Student: The target is a bacterial Clp ATPase C-terminal domain-containing protein: MDDTVLFKPLTLADIKKIVELQLALLRARLADRHITLDLTDAAKEHIAREGYDPVYGARPLKRFLQRAVETPLSRQLISGEVTDHSRVTVEFKKGELLFETKAAKK

The starting binder is a nanobody: QVQLQESGGGLVQPGGSLRLSCAASGFTSGFSRSSWVRQAPGEGREWVSSIGWRSGYPYYADSVKGRFTIARDNVKNTLYLLMDSLKSDDTAVYYCARRVLGDGELPRKYWGQGTQVTVSS

In silico complex, binder last:
């Protein structure tokens, strides 16, 4: 029997929840350095739309997040642009993910 | 060996339409974003529109929403900008740009040479 009626495609809201789960892992690693990572809703929405594949589901999403967020952030840590006790905000503006670092408040 | 080539610019009257194309070669498959950016004489660069290559989801600057449509053809690896209801303020050199997310390295961004759009009565 074809189960098409019983399966529903993931909504953007569902995919954004998966993004949050993947981000929780990254935040845990950053917590060791006392770095807070925030993403705007626009940034999370972009990640969800671009990283999710209707055929492969959420698998490419982890790879997208690694390439689009983790790798650039790691390079900023190595270069000293981001230091321990920083707050990093990831925004989506003008078709790009942008990283803004502010002095730590807490 | 990566190349971007724009075409389709020209002189058009206010209210007219143009279709810009950007053919890409030397790109591999993967995650990327493609954009149109314009620069009017004596002005800085202004972002116009972007499209997710995988998702196909479009984003527009407020100044062009409802008048411009971005599209891509994954088979031909070509980016389009359909411009309707053109105004004199749209006069600029239009550049396509493509950002490619590579394995393990920072994304690379590539630019074309630009195509002139002139809106004049």
């Amino acid at each position: 029997m074809d189960d098409t009626v019983l399966f529903k495609p993931l909504t953007l809201a569902d995919i954004k929840k998966i993004v949050e789960l993947q981000l929780a892992l990254l935040r845990a690693r950053l917590a060791d350095r006392h770095i807070t990572l925030d993403l705007t809703d626009a940034a999370k929405e972009h990640i969800a739309r671009e990283g999710y594949d209707p055929v492969y589901g959420a698998r490419p999403l982890k790879r997208f997040l690694q390439r689009a967020v983790e790798t650039p952030l790691s390079r900023q840590l190595i270069s000293g642009e981001v230091t321990d006790h920083s707050r990093v905000t990831v925004e989506f503006k003008k078709g790009e993910l942008l990283f803004e670092t502010k002095a730590a408040k807490k | 060996q990566v190349q971007l080539q724009e075409s389709g610019g020209g002189l058009v009257q206010p209210g007219g339409s143009l279709r810009l194309s950007c053919a890409a070669s030397g790109f591999t498959s993967g995650f990327s974003r493609s954009s149109w950016v314009r620069q009017a004489p004596g002005e800085g660069r202004e972002w116009v529109s972007s499209i997710g290559w995988r998702s196909g989801y479009p984003y527009y600057a407020d100044s062009v929403k409802g008048r411009f449509t971005i599209a891509r053809d994954n088979v031909k690896n070509t980016l389009y900008l359909l411009m309707d209801s053109l105004k004199s303020d749209d006069t600029a050199v239009y550049y396509c740009a493509r950002r490619v997310l590579g394995d393990g390295e920072l994304p690379r961004k590539y630019w074309g040479q630009g195509t002139q759009v002139t809106v004049s009565s």

Where do they meet?

Tutor: The nanobody covers a helical stretch of the target from Pro60 to Arg75, a patch around His46, Glu50 and Asp53, and the segment from Phe92 to Glu96. Numbering is sequential along each chain, with no antibody scheme. All structures and binding changes here are computed rather than measured. Each mutant is compared with the parent sequence, meaning the best design so far.

Student: Binder Leu101, in CDR3, rests against target Phe64, Arg67 and Ala68. What's the verdict on p.Leu101Arg?

Tutor: Unfavourable, with far weaker predicted binding. No reliable bound arrangement emerges. A positive charge probably suits neither the nonpolar patch nor the target's neighbouring Arg67.

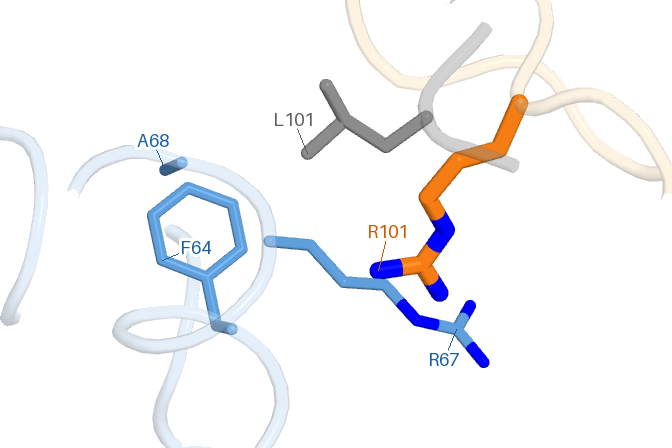
The site of p.Leu101Arg, with the old side chain gray, the new one orange, and target Phe64, Arg67 and Ala68 blue. Only one of the repeated predictions is pictured each time, with dashes for its possible hydrogen bonds; the text follows the consensus of the predictions, so the two can differ.

Student: Binder Gly102 only grazes target Arg67. How does p.Gly102Tyr alter recognition?

Tutor: Predicted recognition improves, and this becomes the parent sequence. Tyrosine also just grazes Arg67, but binder Leu101 gains a backbone hydrogen bond to that arginine, and binder Arg54 no longer sits near the like-charged target Arg63. Any benefit seems indirect and may depend on the surrounding loop.

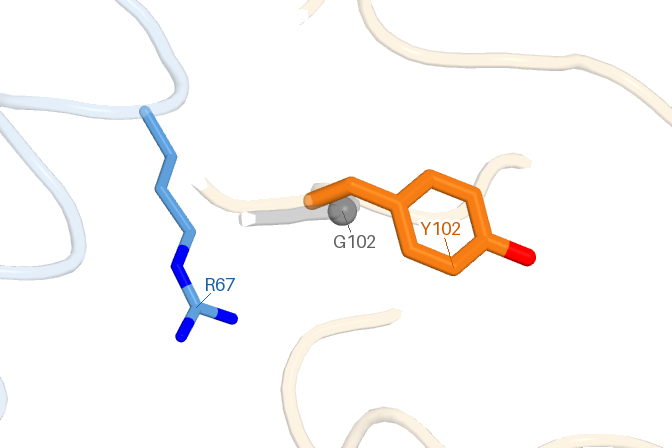
The p.Gly102Tyr mutation beside target Arg67.

Student: I only have budget for mutants that improve binding. Does p.Leu101Tyr, replacing the leucine on target Phe64, Arg67 and Ala68, qualify?

Tutor: It qualifies; predicted binding goes up, so it is carried forward. Tyrosine keeps those contacts and the backbone hydrogen bond. Binder Arg33 now meets target Phe92, and binder Pro107 meets target Pro72. A broad aromatic ring probably covers the patch more fully.

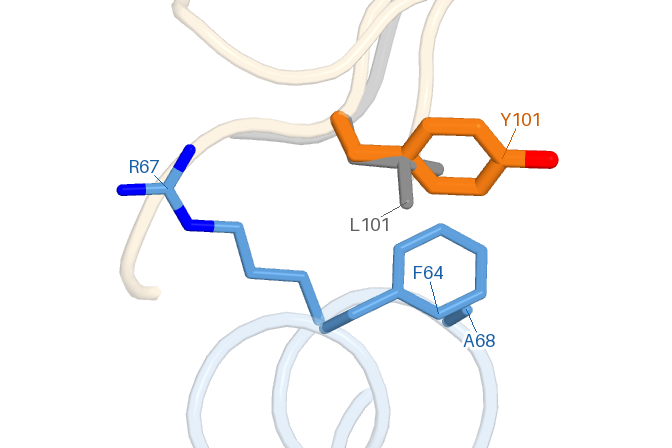
The p.Leu101Tyr mutation with target Phe64, Arg67 and Ala68.

Student: Binder Tyr57, in CDR2, lies against target Arg49. What does p.Tyr57Phe do to affinity?

Tutor: It leaves predicted affinity about the same, so Tyr57 stays. Phenylalanine makes the same contact, suggesting the hydroxyl adds little.

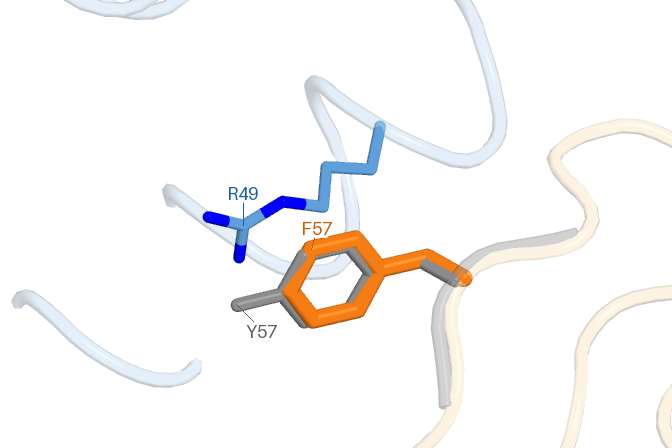
The p.Tyr57Phe mutation beside target Arg49.

Student: Binder Tyr102 brushes target Arg67. What's the verdict on p.Tyr102Ser?

Tutor: Neutral. Modelled binding is essentially unchanged, and the parent sequence stands. Serine brushes Arg67 too, though binder Ser29 loses a hydrogen bond to it. The ring appears dispensable.

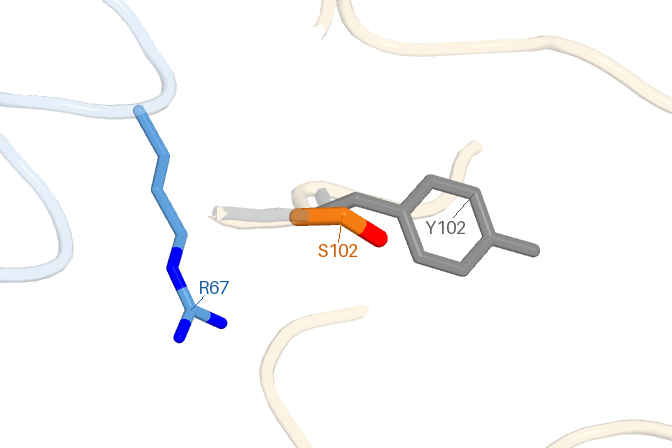
The p.Tyr102Ser mutation beside target Arg67.

Student: Binder Ser50, in CDR2, just reaches target Lys94 and Gly95. How does p.Ser50His alter recognition?

Tutor: Predicted recognition worsens sharply, so serine stays. Histidine presses against target Phe92 and Gly95, while binder Tyr59 and Trp47 lose their respective contacts with those residues. Binder Ser29 also loses its hydrogen bond. The larger side chain probably crowds out its neighbours.

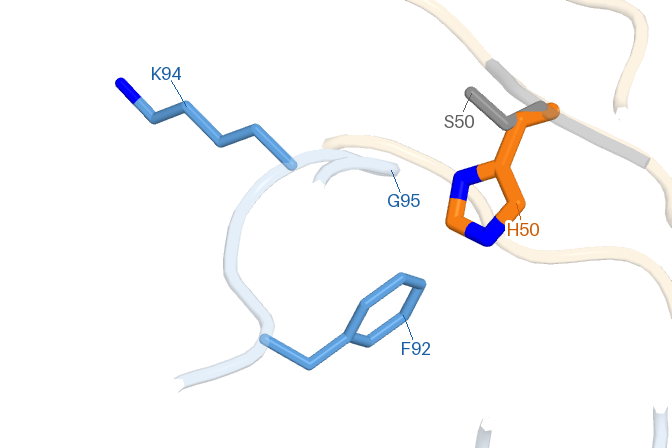
The p.Ser50His mutation with target Phe92, Lys94 and Gly95.

Student: Does p.Tyr102Gly, reverting the tyrosine that skims target Arg67, earn a place in my budget?

Tutor: It doesn't; predicted binding is flat, and Tyr102 remains. Glycine still skims Arg67, while binder Ser29 loses its bond there and binder Arg33 leaves target Phe92. Binder Tyr101 keeps its backbone hydrogen bond, so perhaps position 102 matters less once Tyr101 is present.

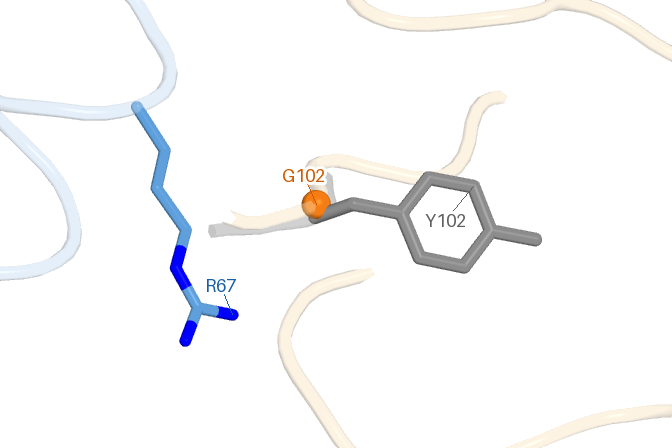
The p.Tyr102Gly mutation beside target Arg67.

Student: Binder Phe31, in CDR1, nestles among target Pro60, Arg63, Phe64 and Arg67. What does p.Phe31Asn do to affinity?

Tutor: It reduces predicted affinity, so phenylalanine stays. Asparagine retains only the Phe64 contact. Binder Asp103 gains a salt bridge to target Arg63, but binder Ser29 and Tyr101 lose their hydrogen bonds to Arg67. A small polar group probably cannot replace the ring's broad packing.

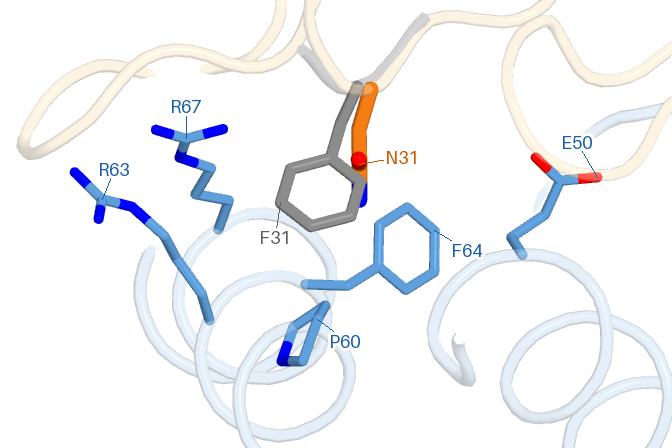
The p.Phe31Asn mutation with target Glu50, Pro60, Arg63, Phe64 and Arg67.

Student: Binder Pro107, in CDR3, sits against target Pro72. What's the verdict on p.Pro107Leu?

Tutor: Unfavourable, with much weaker computed binding, so proline is kept. The mutant cannot be placed reliably on the target. Proline restricts the backbone and may hold CDR3 in shape, though there are no contacts to confirm that.

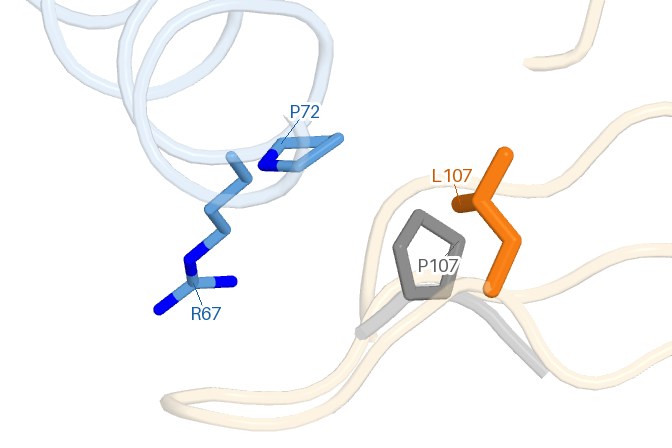
The p.Pro107Leu mutation with target Arg67 and Pro72.

Student: Binder Tyr101 covers target Phe64, Arg67 and Ala68, and its backbone bonds to Arg67. How does p.Tyr101Thr alter recognition?

Tutor: Recognition is predicted to be far worse, and tyrosine stays. There is no dependable complex to inspect. Threonine is probably too short to span a patch that seems to prefer large, uncharged side chains.

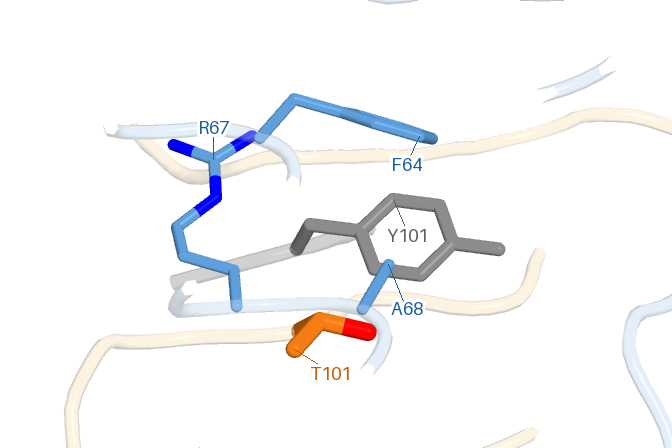
The p.Tyr101Thr mutation with target Phe64, Arg67 and Ala68.

Student: Binder Arg33, in CDR1, contacts target His46 and Phe92 and hydrogen-bonds to the Gly95 backbone. Does p.Arg33Thr qualify for my budget?

Tutor: It does; predicted binding rises, and it joins the parent sequence. Threonine hydrogen-bonds to His46 and rests on Gly95. The backbones of binder Trp53 and Arg54 gain hydrogen bonds to target Glu50, and Arg54 also packs against it. The shorter side chain may let CDR2 settle closer.

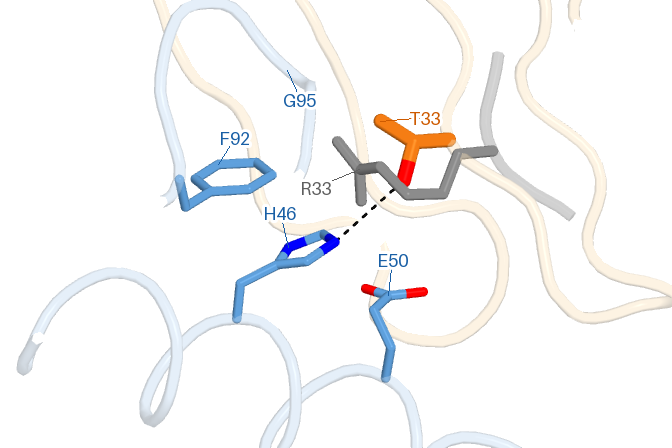
The p.Arg33Thr mutation with target His46, Glu50, Phe92 and Gly95.

Student: Binder Gly52, in CDR2, lightly touches target His46 and Glu50. What does p.Gly52Asn do to affinity?

Tutor: It lowers expected affinity, so glycine stays. Asparagine hydrogen-bonds to His46, and binder Arg54 gains packing against target Asp53 and Pro60. However, binder Thr33 loses both its contacts, and binder Trp53 loses its backbone bond to Glu50. Making room for a side chain apparently costs more than it returns.

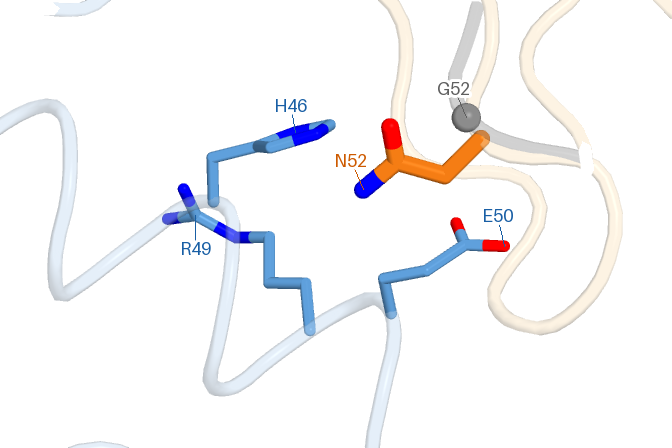
The p.Gly52Asn mutation with target His46, Arg49 and Glu50.

Student: Binder Tyr57 still leans on target Arg49. What's the verdict on p.Tyr57Phe in this parent sequence?

Tutor: Neutral. Predicted binding hardly moves, and tyrosine is retained. The Arg49 contact survives, again suggesting that either ring serves.

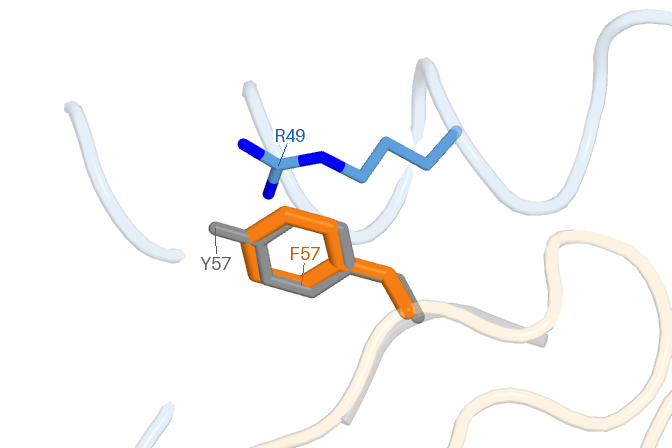
The p.Tyr57Phe mutation with target Arg49.

Student: Binder Tyr102 still makes only glancing contact with target Arg67. How does p.Tyr102Ser alter recognition now?

Tutor: Modelled recognition is about the same, so the parent sequence holds. Serine keeps the glancing contact, and nothing is lost elsewhere. This side chain probably contributes little directly.

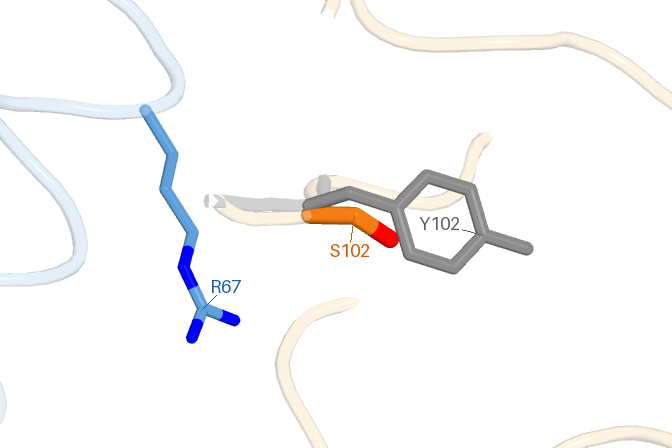
The p.Tyr102Ser mutation with target Arg67.

Student: Binder Asp103, in CDR3, forms a salt bridge with target Arg67. Is p.Asp103Gln worth my budget?

Tutor: It isn't; computed binding is flat, and aspartate stays. Glutamine gives up the bridge and scarcely reaches Arg67. The bridge may be worth little overall, since pairing charges also means stripping water from them.

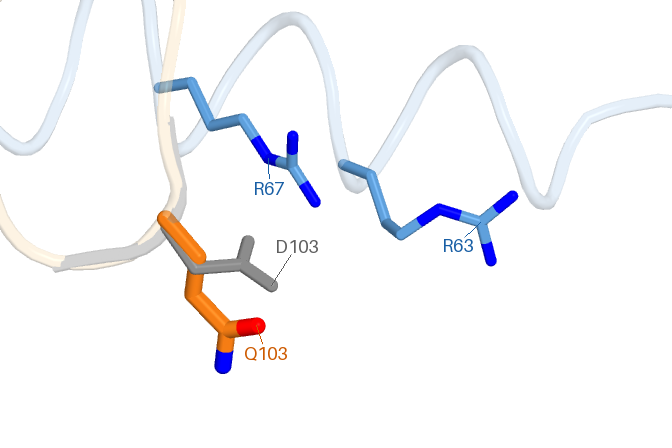
The p.Asp103Gln mutation with target Arg63 and Arg67.

Student: Binder Ser29, in CDR1, hydrogen-bonds to target Arg67. What does p.Ser29Tyr do to affinity?

Tutor: It leaves predicted affinity roughly where it is, so serine remains. Tyrosine finds no consistent contact with the target, which suggests that the hydrogen bond is expendable.

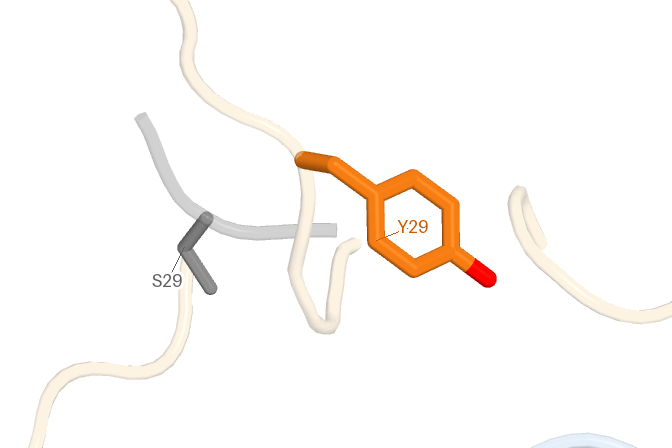
The p.Ser29Tyr mutation, with the old binder overlaid on the new pose and no target residue near enough to draw.

Student: Back to binder Gly52, at the edge of target His46 and Glu50. What's the verdict on p.Gly52Tyr?

Tutor: Unfavourable, with far weaker modelled binding, so glycine is kept. Tyrosine lies against both residues and hydrogen-bonds to His46, but binder Thr33 and Trp53 lose the same contacts as with asparagine. The bigger residue fares worse, consistent with a shortage of space.

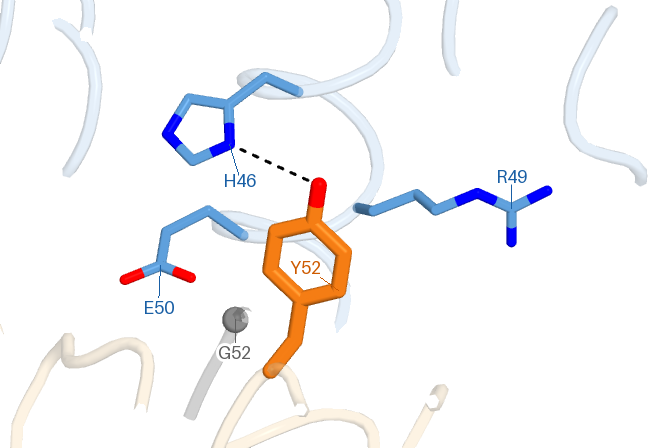
The p.Gly52Tyr mutation with target His46, Arg49 and Glu50.

Student: How does p.Asp103Glu, lengthening the binder side chain that pairs with target Arg67, alter recognition?

Tutor: Predicted recognition is effectively unchanged, and Asp103 stays. Glutamate keeps the charge yet only brushes Arg67. As with glutamine, the salt bridge appears optional.

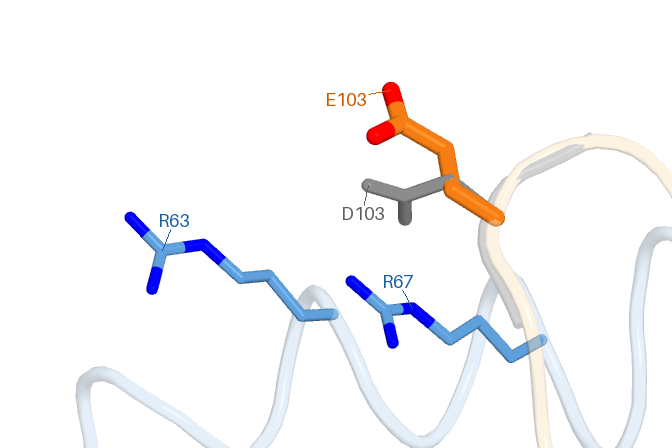
The p.Asp103Glu mutation with target Arg63 and Arg67.

Student: Binder Leu106, in CDR3, rests on target Pro72 and Arg75. Does p.Leu106Tyr qualify for my budget?

Tutor: It doesn't; expected binding is flat, so leucine stays. Tyrosine keeps both contacts and hydrogen-bonds to target Gln76, while the backbone of binder Gly104 bonds to target Arg75. These additions may merely replace bonds to water.

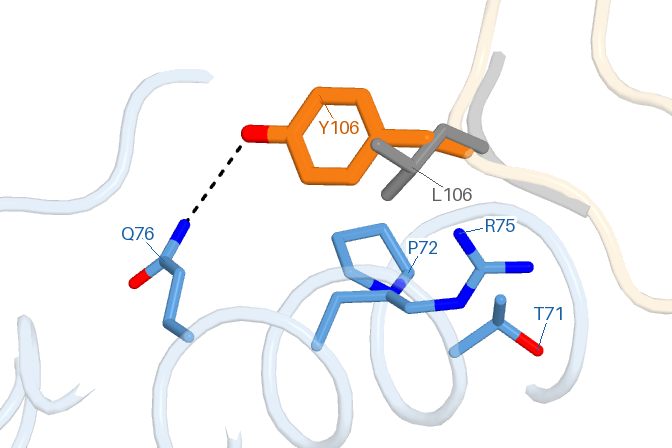
The p.Leu106Tyr mutation with target Thr71, Pro72, Arg75 and Gln76.

Student: Which design comes out best overall?

Tutor: The one combining p.Arg33Thr, p.Leu101Tyr and p.Gly102Tyr, which is predicted to bind far better than the start: QVQLQESGGGLVQPGGSLRLSCAASGFTSGFSTSSWVRQAPGEGREWVSSIGWRSGYPYYADSVKGRFTIARDNVKNTLYLLMDSLKSDDTAVYYCARRVYYDGELPRKYWGQGTQVTVSS

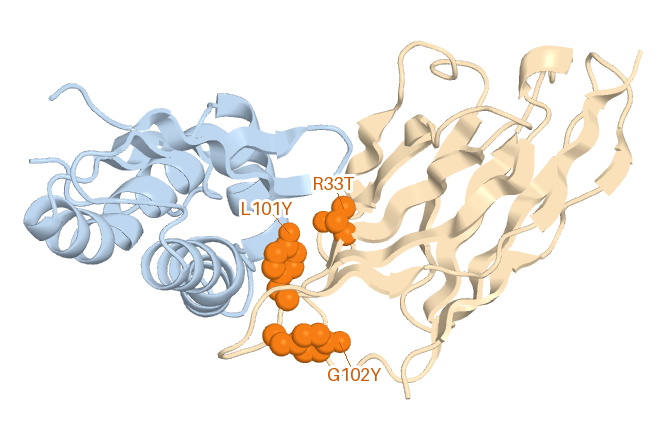
The whole final complex, with the target pale blue, the binder pale orange, and side chains that differ from the start as orange spheres.

Student: What does this target want from a binder?

Tutor: The predictions favour aromatic rings at binder positions 31 and 101, covering the surface around target Phe64 and Arg67, and proline at 107 against target Pro72. Near target His46 and Gly95 they favour small binder residues: Thr33, Ser50 and Gly52. These probably leave room for neighbouring side chains to pack and for the CDR2 backbone to bond with target Glu50.

Binder positions 29, 57, 102, 103 and 106 tolerate the replacements tried, and Tyr102 shows an advantage only before Tyr101 is present. The modelled salt bridges from binder Arg54 to target Asp53, and from binder Arg99 and Lys109 to target Glu96, persist, though no mutant tests their worth.

The predictions argue against a positive or short side chain at binder position 101, a small polar one at 31, leucine at 107, and added bulk at 50 or 52, where new contacts come at the expense of existing ones.